Researcher: The target is YdaS, the antitoxin of the YdaST toxin-antitoxin system from Burkholderiales. Its sequence, possibly a single domain, is: MNSFSDALETFGGPGKLARSLGITTQAVCFWRDGKRRIPADQCYRIERAMGGLITRQVLRPKDWQEIWPELVAGYGEPAEPLAAVMMAPAGEGG

The starting design is an 83-residue minibinder: NPPPHLSESQARRLLRRILREYRKHFPNFEFLEGGGEEPENEDLFDAFLNFGRRKKLISKSIARFLERNKKKYIRILKELQAQ

The predicted pose of the binder on its target:
Amino acid sequence: MNSFSDALETFGGPGKLARSLGITTQAVCFWRDGKRRIPADQCYRIERAMGGLITRQVLRPKDWQEIWPELVAGYGEPAEPLAAVMMAPAGEGG
Amino acid sequence: NPPPHLSESQARRLLRRILREYRKHFPNFEFLEGGGEEPENEDLFDAFLNFGRRKKLISKSIARFLERNKKKYIRILKELQAQ
Repeated sequence: MNSFSDALETFGGPGKLARSLGITTQAVCFWRDGKRRIPADQCYRIERAMGGLITRQVLRPKDWQEIWPELVAGYGEPAEPLAAVMMAPAGEGG
Repeated sequence: NPPPHLSESQARRLLRRILREYRKHFPNFEFLEGGGEEPENEDLFDAFLNFGRRKKLISKSIARFLERNKKKYIRILKELQAQ
């Protein structure tokens, strides 16, 4: 599991990310240190700027499922795998 | 020229080896596509090489060789990721 701090070290430090995002180094440090919650729109910007070294789920571990339900495993899929559904009595197709 | 030199095929094999290890550690790693700015991809390449150095997959001199032509090796890495 990679923390934001570990990802930042690999990336080259909080100042480098701050320059990429057009914000202060202090803001990135507050996020790294857990002193401020990372706004949802900044989480995606961080993920993209760091090329996926850290993900939105890790940046917002308590509520990412509510913010980005499309990232939840099985989003938009049937409650069971299609093969299991197809083998059950009285079909759900497709 | 006393610095090391890698052919394109040698560099490609080395970058593939580093990329395999990098993706084990950072499974969601990707260079920016389409609308991405080239300076950000150079930052991501720097991180990639830093990882390779810390994992002792490349020497300092090899890293310097690759850094002389960042745009070339970023292009190669994008090709390797697409395969």

How does it sit on the target?

Modeller: It has no reliable placement. All the structures and binding outcomes discussed here are computed predictions, not measurements.

Researcher: What does the binder mutation p.Phe26Tyr do?

Modeller: Phe26 lies in a loop, with no contacts that can be trusted. With tyrosine, the design is predicted to bind far better and becomes the current lead. Tyr26 rests against the target's Asn2, Thr10 and Leu53 and hydrogen bonds to Thr10. The added hydroxyl probably fixes the ring in place by giving it a polar partner.

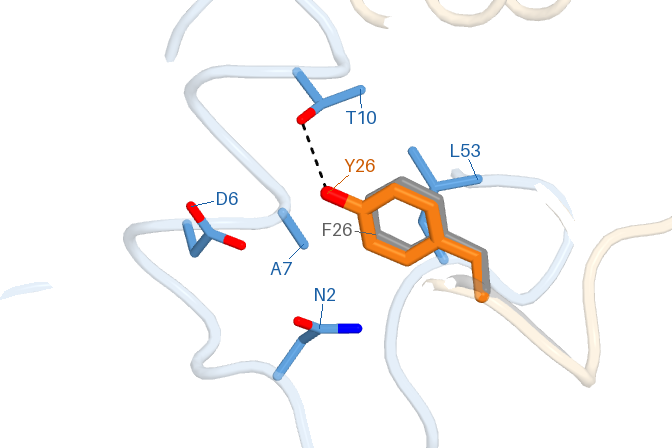
Binder mutation p.Phe26Tyr, with the old side chain gray, the new one orange, and target residues Asn2, Asp6, Ala7, Thr10 and Leu53 blue. Each close-up shows one of several predicted models, with close polar atoms joined by dashes; the text goes by what most predictions agree on, which may be fewer bonds.

Researcher: And p.Tyr22Val, in the binder's first helix?

Modeller: Tyr22 leans on the target's Leu53. The modelled interaction gets stronger with valine, so this mutation is kept too. Val22 has no consistent contact with the target, which leaves the gain unexplained.

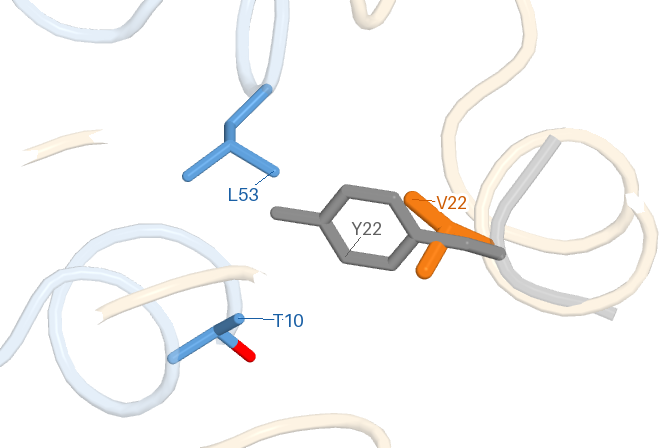
Mutation p.Tyr22Val, with target Thr10 and Leu53.

Researcher: What about p.Ala47Ser, in the second helix?

Modeller: Ala47 sits against the target's Thr10 and Phe11. This candidate is a much poorer predicted binder than the current lead, and its placement becomes uncertain. A hydroxyl may be costly to bury where a methyl group fits well.

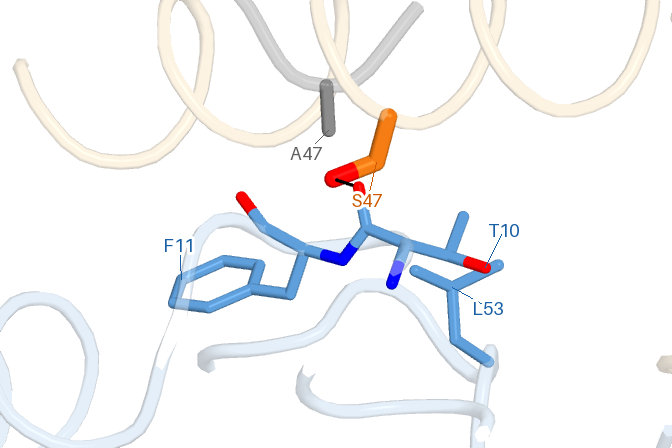
Mutation p.Ala47Ser, with target Thr10, Phe11 and Leu53.

Researcher: How does p.Ala47Leu/p.Arg54Tyr compare?

Modeller: Besides that alanine, it replaces Arg54, which lies along the target's Glu9, forms a salt bridge with it and hydrogen bonds to Thr10. The pair is expected to reduce affinity greatly, and no dependable pose emerges. Leucine may be too bulky there, but either mutation could be responsible.

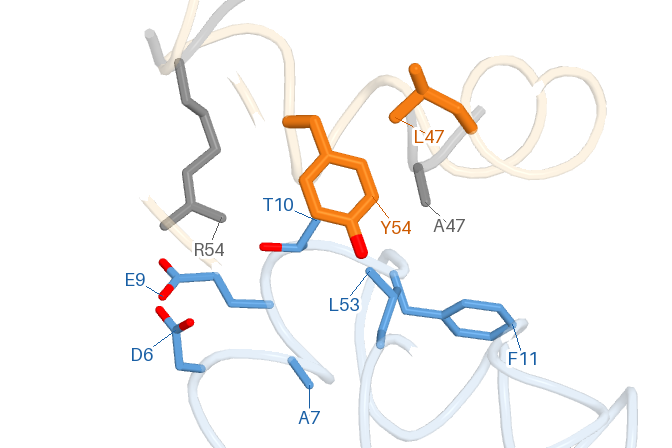
Candidate p.Ala47Leu/p.Arg54Tyr laid onto the earlier design's pose, with target residues including Glu9, Thr10 and Phe11.

Researcher: Back in the binder's loop, what happens with p.Phe29Gln?

Modeller: Phe29 makes a hydrophobic contact with the target's Leu53. With glutamine, the modelled interaction gets much weaker and the binder has no clear position. A polar amide is probably a poor substitute for a ring against leucine.

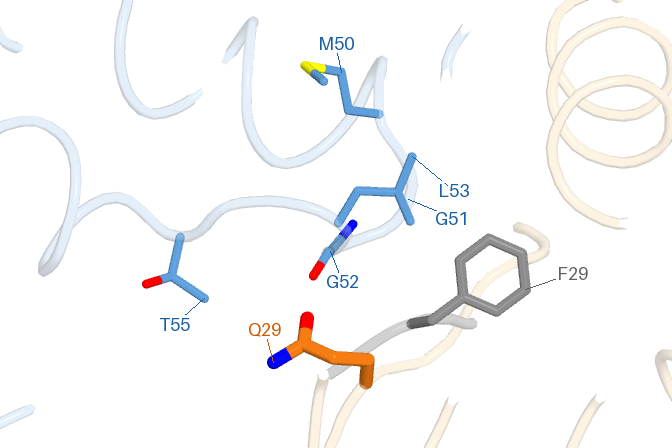
Candidate p.Phe29Gln laid onto the earlier design's pose, with target Met50, Gly51, Gly52, Leu53 and Thr55.

Researcher: What does p.Arg54Leu do?

Modeller: It replaces the arginine that engages the target's Glu9 and Thr10, and the candidate is predicted to bind far worse. Leu54 keeps no lasting hold on the target. The cause could be the lost charge, the shorter reach or the branched shape.

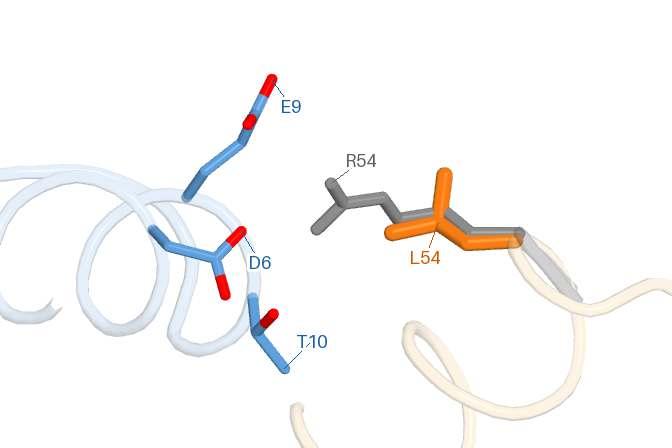
Mutation p.Arg54Leu, with target Asp6, Glu9 and Thr10.

Researcher: And p.Arg54Met, replacing the same arginine?

Modeller: Predicted binding is about unchanged, and the current lead keeps arginine. Met54 still lies against the target's Glu9, without the salt bridge or hydrogen bond. Set beside leucine, this suggests that a long, flexible side chain reaching Glu9 matters more than charge.

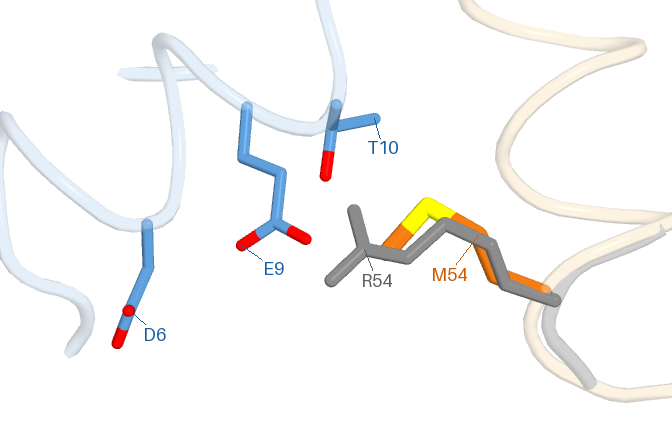
Mutation p.Arg54Met, with target Asp6, Glu9 and Thr10.

Researcher: What about p.Leu44Asn, also in the second helix?

Modeller: Leu44 nestles among the target's Phe11, Met50 and Gly51. Asparagine makes a far poorer predicted binder, which cannot be placed reliably. The two side chains are broadly similar in shape, so the loss of hydrophobic character is the likely cause.

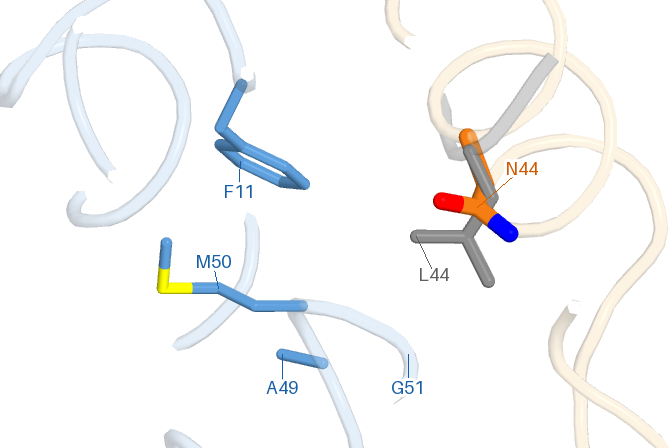
Candidate p.Leu44Asn laid onto the earlier design's pose, with target Phe11, Ala49, Met50 and Gly51.

Researcher: How does p.Glu30Asn/p.Glu40Gln fare?

Modeller: The binder's Glu30, in the loop, makes a backbone-to-backbone hydrogen bond with the target's Gly51, while its Glu40, in the second helix, has no regular target partner. Together the mutations are expected to enhance affinity, and this candidate becomes the current lead. Asn30 keeps the backbone bond, Gln40 remains unengaged, and the binder's Glu37 gains a salt bridge to the target's Arg48. Removing two negative charges may help the acidic loop settle, though neither mutation can be credited alone.

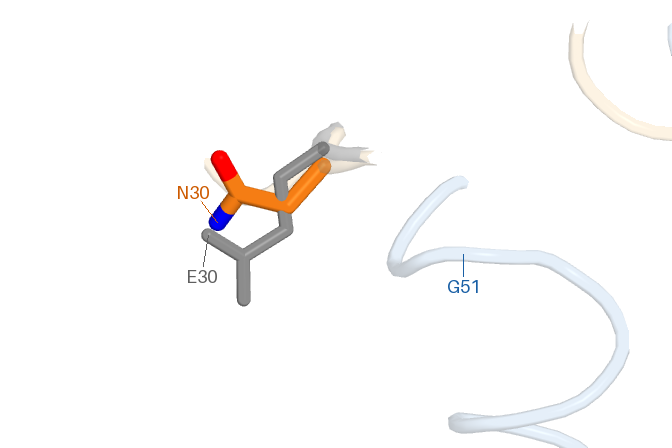
Mutation p.Glu30Asn, with target Gly51.

Researcher: What does p.Phe29Leu do to that design?

Modeller: It replaces the ring resting on the target's Leu53, and the modelled interaction gets far weaker. Leu29 meets the target's Gly52 instead, and the binder's Phe31 takes over Leu53. The binder's Gln40 gains a hydrogen bond to the target's Arg48 backbone, but its Tyr26 loses the target's Ala7 and Thr10, hydrogen bond included. Hydrophobicity alone seems insufficient, and the ring may position the whole loop.

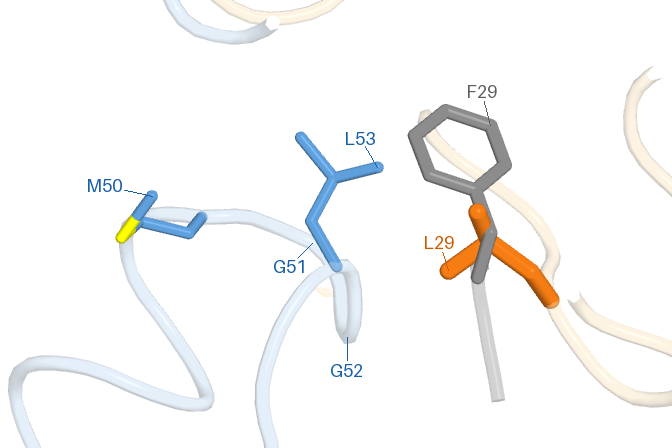
Mutation p.Phe29Leu, with target Met50, Gly51, Gly52 and Leu53.

Researcher: And p.His25Glu, in the first helix?

Modeller: His25 hydrogen bonds to the target's Asp6. This candidate is predicted to bind worse. Glu25 finds no stable partner, and the binder's Ala47 comes off the target's Thr10. Repulsion between the new carboxylate and Asp6 is a plausible reason.

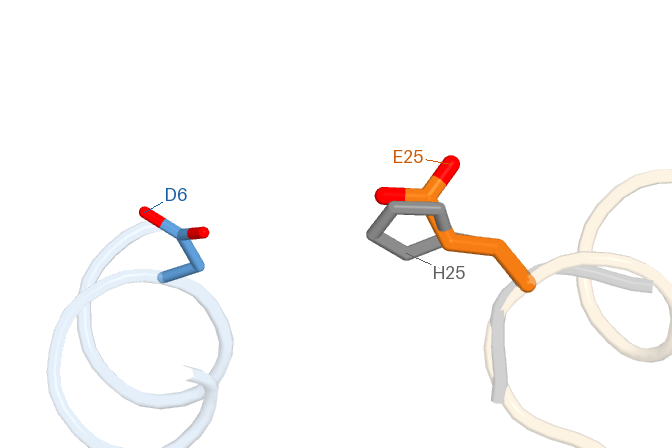
Mutation p.His25Glu, with target Asp6.

Researcher: What about p.Leu32Pro, in the loop?

Modeller: Leu32 touches the target's Arg48. Expected affinity stays roughly level, and proline is not carried forward. Pro32 makes no persistent target contact, the Glu37 salt bridge disappears, and the binder's Leu44 leaves the target's Phe11. A new hydrogen bond from the binder's Gln40 to the Arg48 backbone may compensate.

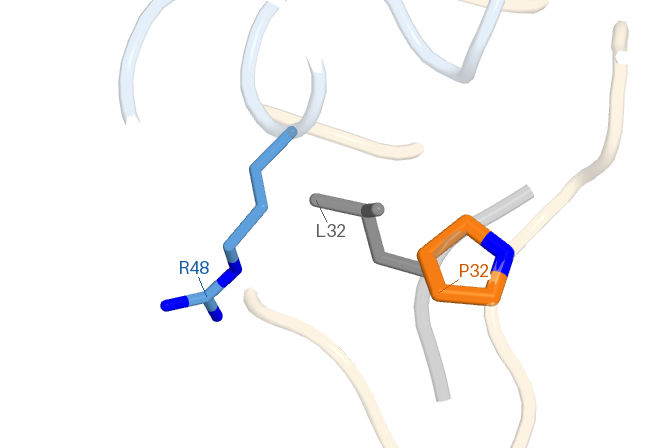
Mutation p.Leu32Pro, with target Arg48.

Researcher: How does p.Leu44Phe compare?

Modeller: In the current lead, Leu44 contacts the target's Phe11, Met50 and Gly51. Phenylalanine is expected to reduce affinity sharply. It touches the same residues plus the target's Ala49, while the binder's Glu37 loses its salt bridge. Those contacts hardly explain so large a drop, but the ring may be too big for a close fit.

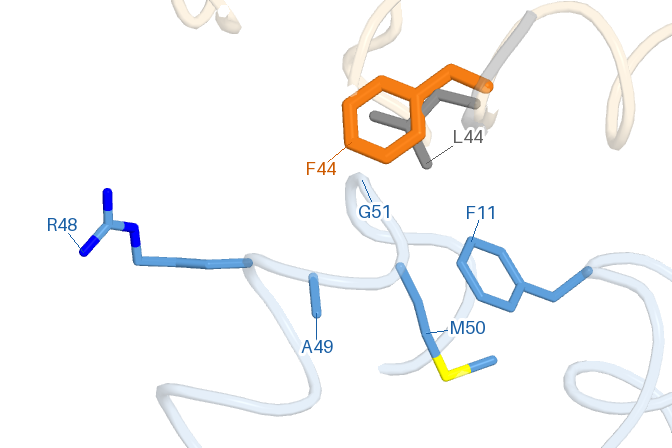
Mutation p.Leu44Phe, with target Phe11, Arg48, Ala49, Met50 and Gly51.

Researcher: What happens with p.Glu37Thr?

Modeller: Glu37 is the loop residue paired with the target's Arg48. The modelled interaction is about as strong with threonine, and the current lead stands. Thr37 has no consistent target contact, so the salt bridge seems to add little, as is common for charge pairs exposed to water.

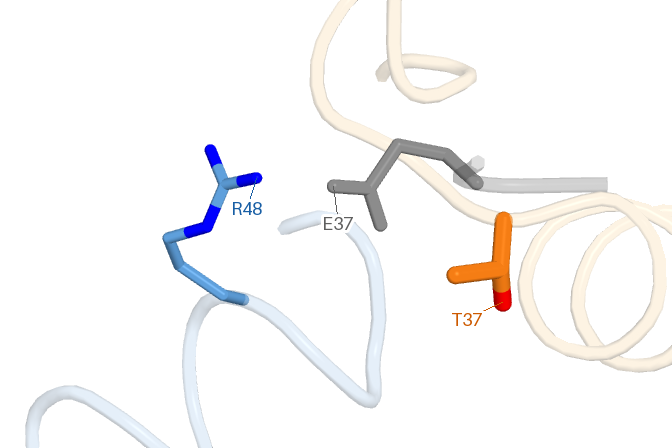
Mutation p.Glu37Thr, with target Arg48.

Researcher: And p.Asp46Tyr, in the second helix?

Modeller: Asp46 forms a salt bridge with the target's Lys16. The candidate is a poorer predicted binder. Tyr46 only grazes the target's Phe11, Gly12 and Lys16, which apparently cannot make up for this charge pair.

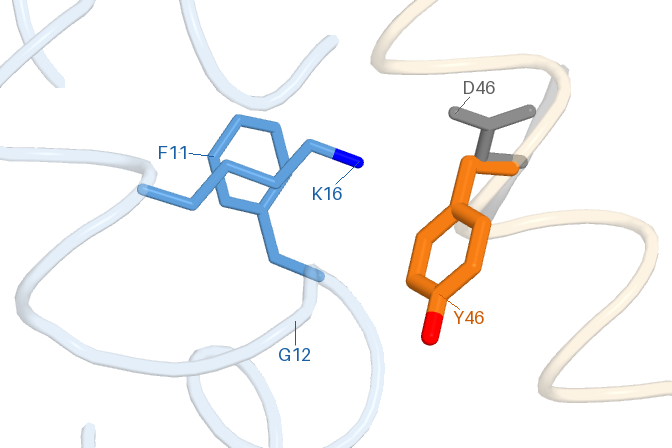
Mutation p.Asp46Tyr, with target Phe11, Gly12 and Lys16.

Researcher: What does p.Phe29Leu/p.Glu37Arg do?

Modeller: It changes the ring on the target's Leu53 and the partner of the target's Arg48. This candidate is predicted to bind far worse, with no trustworthy placement. Arg37 might repel Arg48, but p.Phe29Leu causes a large predicted loss by itself, so repulsion is not needed to explain the result.

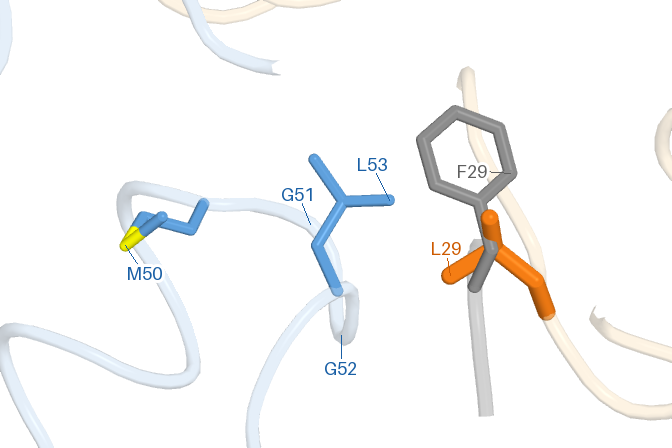
Mutation p.Phe29Leu, with target Met50, Gly51, Gly52 and Leu53.

Researcher: How about p.Asn28Pro/p.Glu37Asp?

Modeller: In the binder's loop, Asn28 lies against the target's Gly52 and Thr55, and Glu37 pairs with the target's Arg48. The modelled interaction gets much weaker. Pro28 retains only Thr55, Asp37 has no regular partner, and the binder's Ala47 loses the target's Thr10. Since threonine is tolerated at position 37, I suspect proline's constraint on the backbone, although no candidate isolates it.

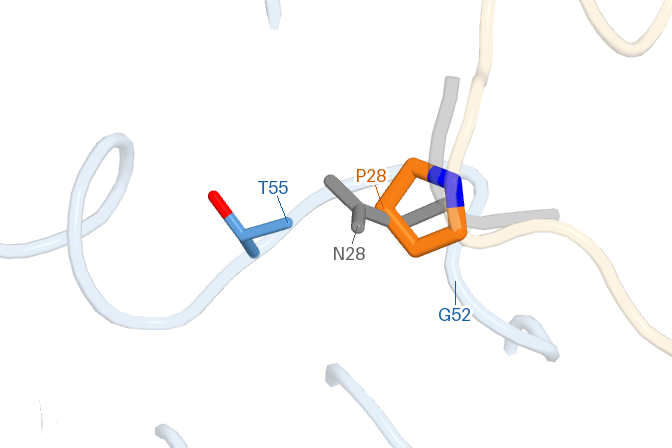
Mutation p.Asn28Pro, with target Gly52 and Thr55.

Researcher: And p.Tyr26Phe/p.Glu67Ala?

Modeller: In the current lead, Tyr26 hydrogen bonds to the target's Asp6 and Thr10 and rests on its Ala7, Thr10 and Leu53. Glu67, in the binder's third helix, has no lasting target contact. The pair is expected to reduce affinity greatly. Phe26 keeps the packing but loses the hydrogen bonds, and the binder's Ala47 slips off Thr10. An effect of Ala67, also unengaged, cannot be excluded, but the earlier gain from p.Phe26Tyr alone points to the hydroxyl.

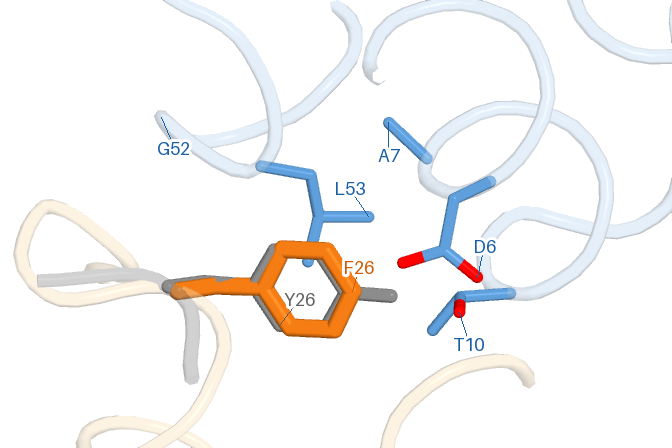
Mutation p.Tyr26Phe, with target Asp6, Ala7, Thr10, Gly52 and Leu53.

Researcher: What about p.Glu37Ser?

Modeller: This again replaces the partner of the target's Arg48. Predicted binding barely moves, and the current lead keeps glutamate. Ser37 makes no sustained target contact, further suggesting that this salt bridge is dispensable.

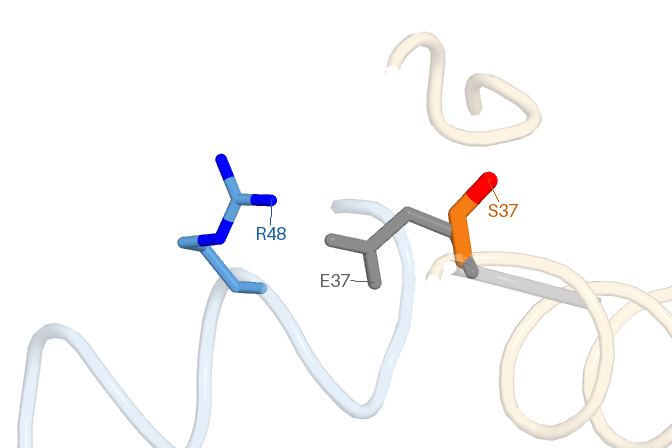
Mutation p.Glu37Ser, with target Arg48.

Researcher: Which design comes out best overall?

Modeller: The one carrying p.Tyr22Val/p.Phe26Tyr/p.Glu30Asn/p.Glu40Gln. It is predicted to bind far better than the start, and its interface is modelled with confidence. Its sequence is: NPPPHLSESQARRLLRRILREVRKHYPNFNFLEGGGEEPQNEDLFDAFLNFGRRKKLISKSIARFLERNKKKYIRILKELQAQ

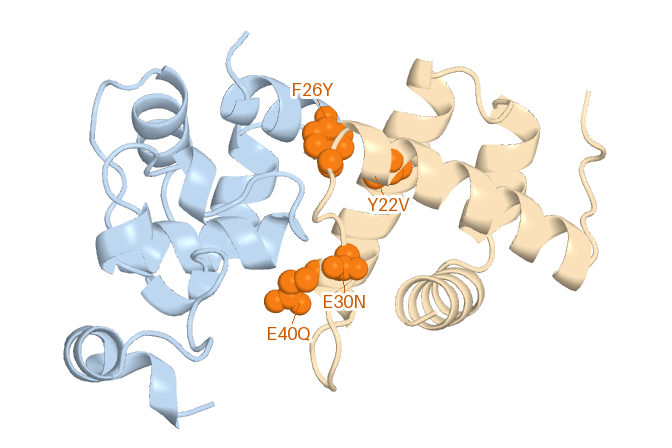
The whole final complex, with the target pale blue, the binder pale orange, and side chains that differ from the start as orange spheres.

Researcher: So what does this target want from a binder?

Modeller: The predictions favor a loop and a helix that together cover the target's Thr10, Phe11 and the stretch from Met50 to Leu53. In the binder's loop, they favor tyrosine at 26, for both packing and hydrogen bonding, and phenylalanine at 29 against the target's Leu53. Nearby, the binder's His25 bonds to the target's Asp6, its Asn28 meets the target's Gly52 and Thr55, and its backbone at 30 bonds to the target's Gly51.

On the binder's second helix, they favor nonpolar side chains of closely matched size: leucine at 44 and alanine at 47. They also favor an acid at 46, which joins the binder's Asp43 in pairing with the target's Lys16, and a long, flexible arginine or methionine at 54 to reach the target's Glu9. Binder positions 32 and 37, facing the target's Arg48, are more forgiving.

The binder changes they disfavor are losing the hydroxyl at 26 or the ring at 29, an acid at 25, polarity or extra bulk at 44, tyrosine at 46, serine at 47 and leucine at 54. Proline at 28 and leucine at 47 are also suspect, though each appears only alongside another mutation.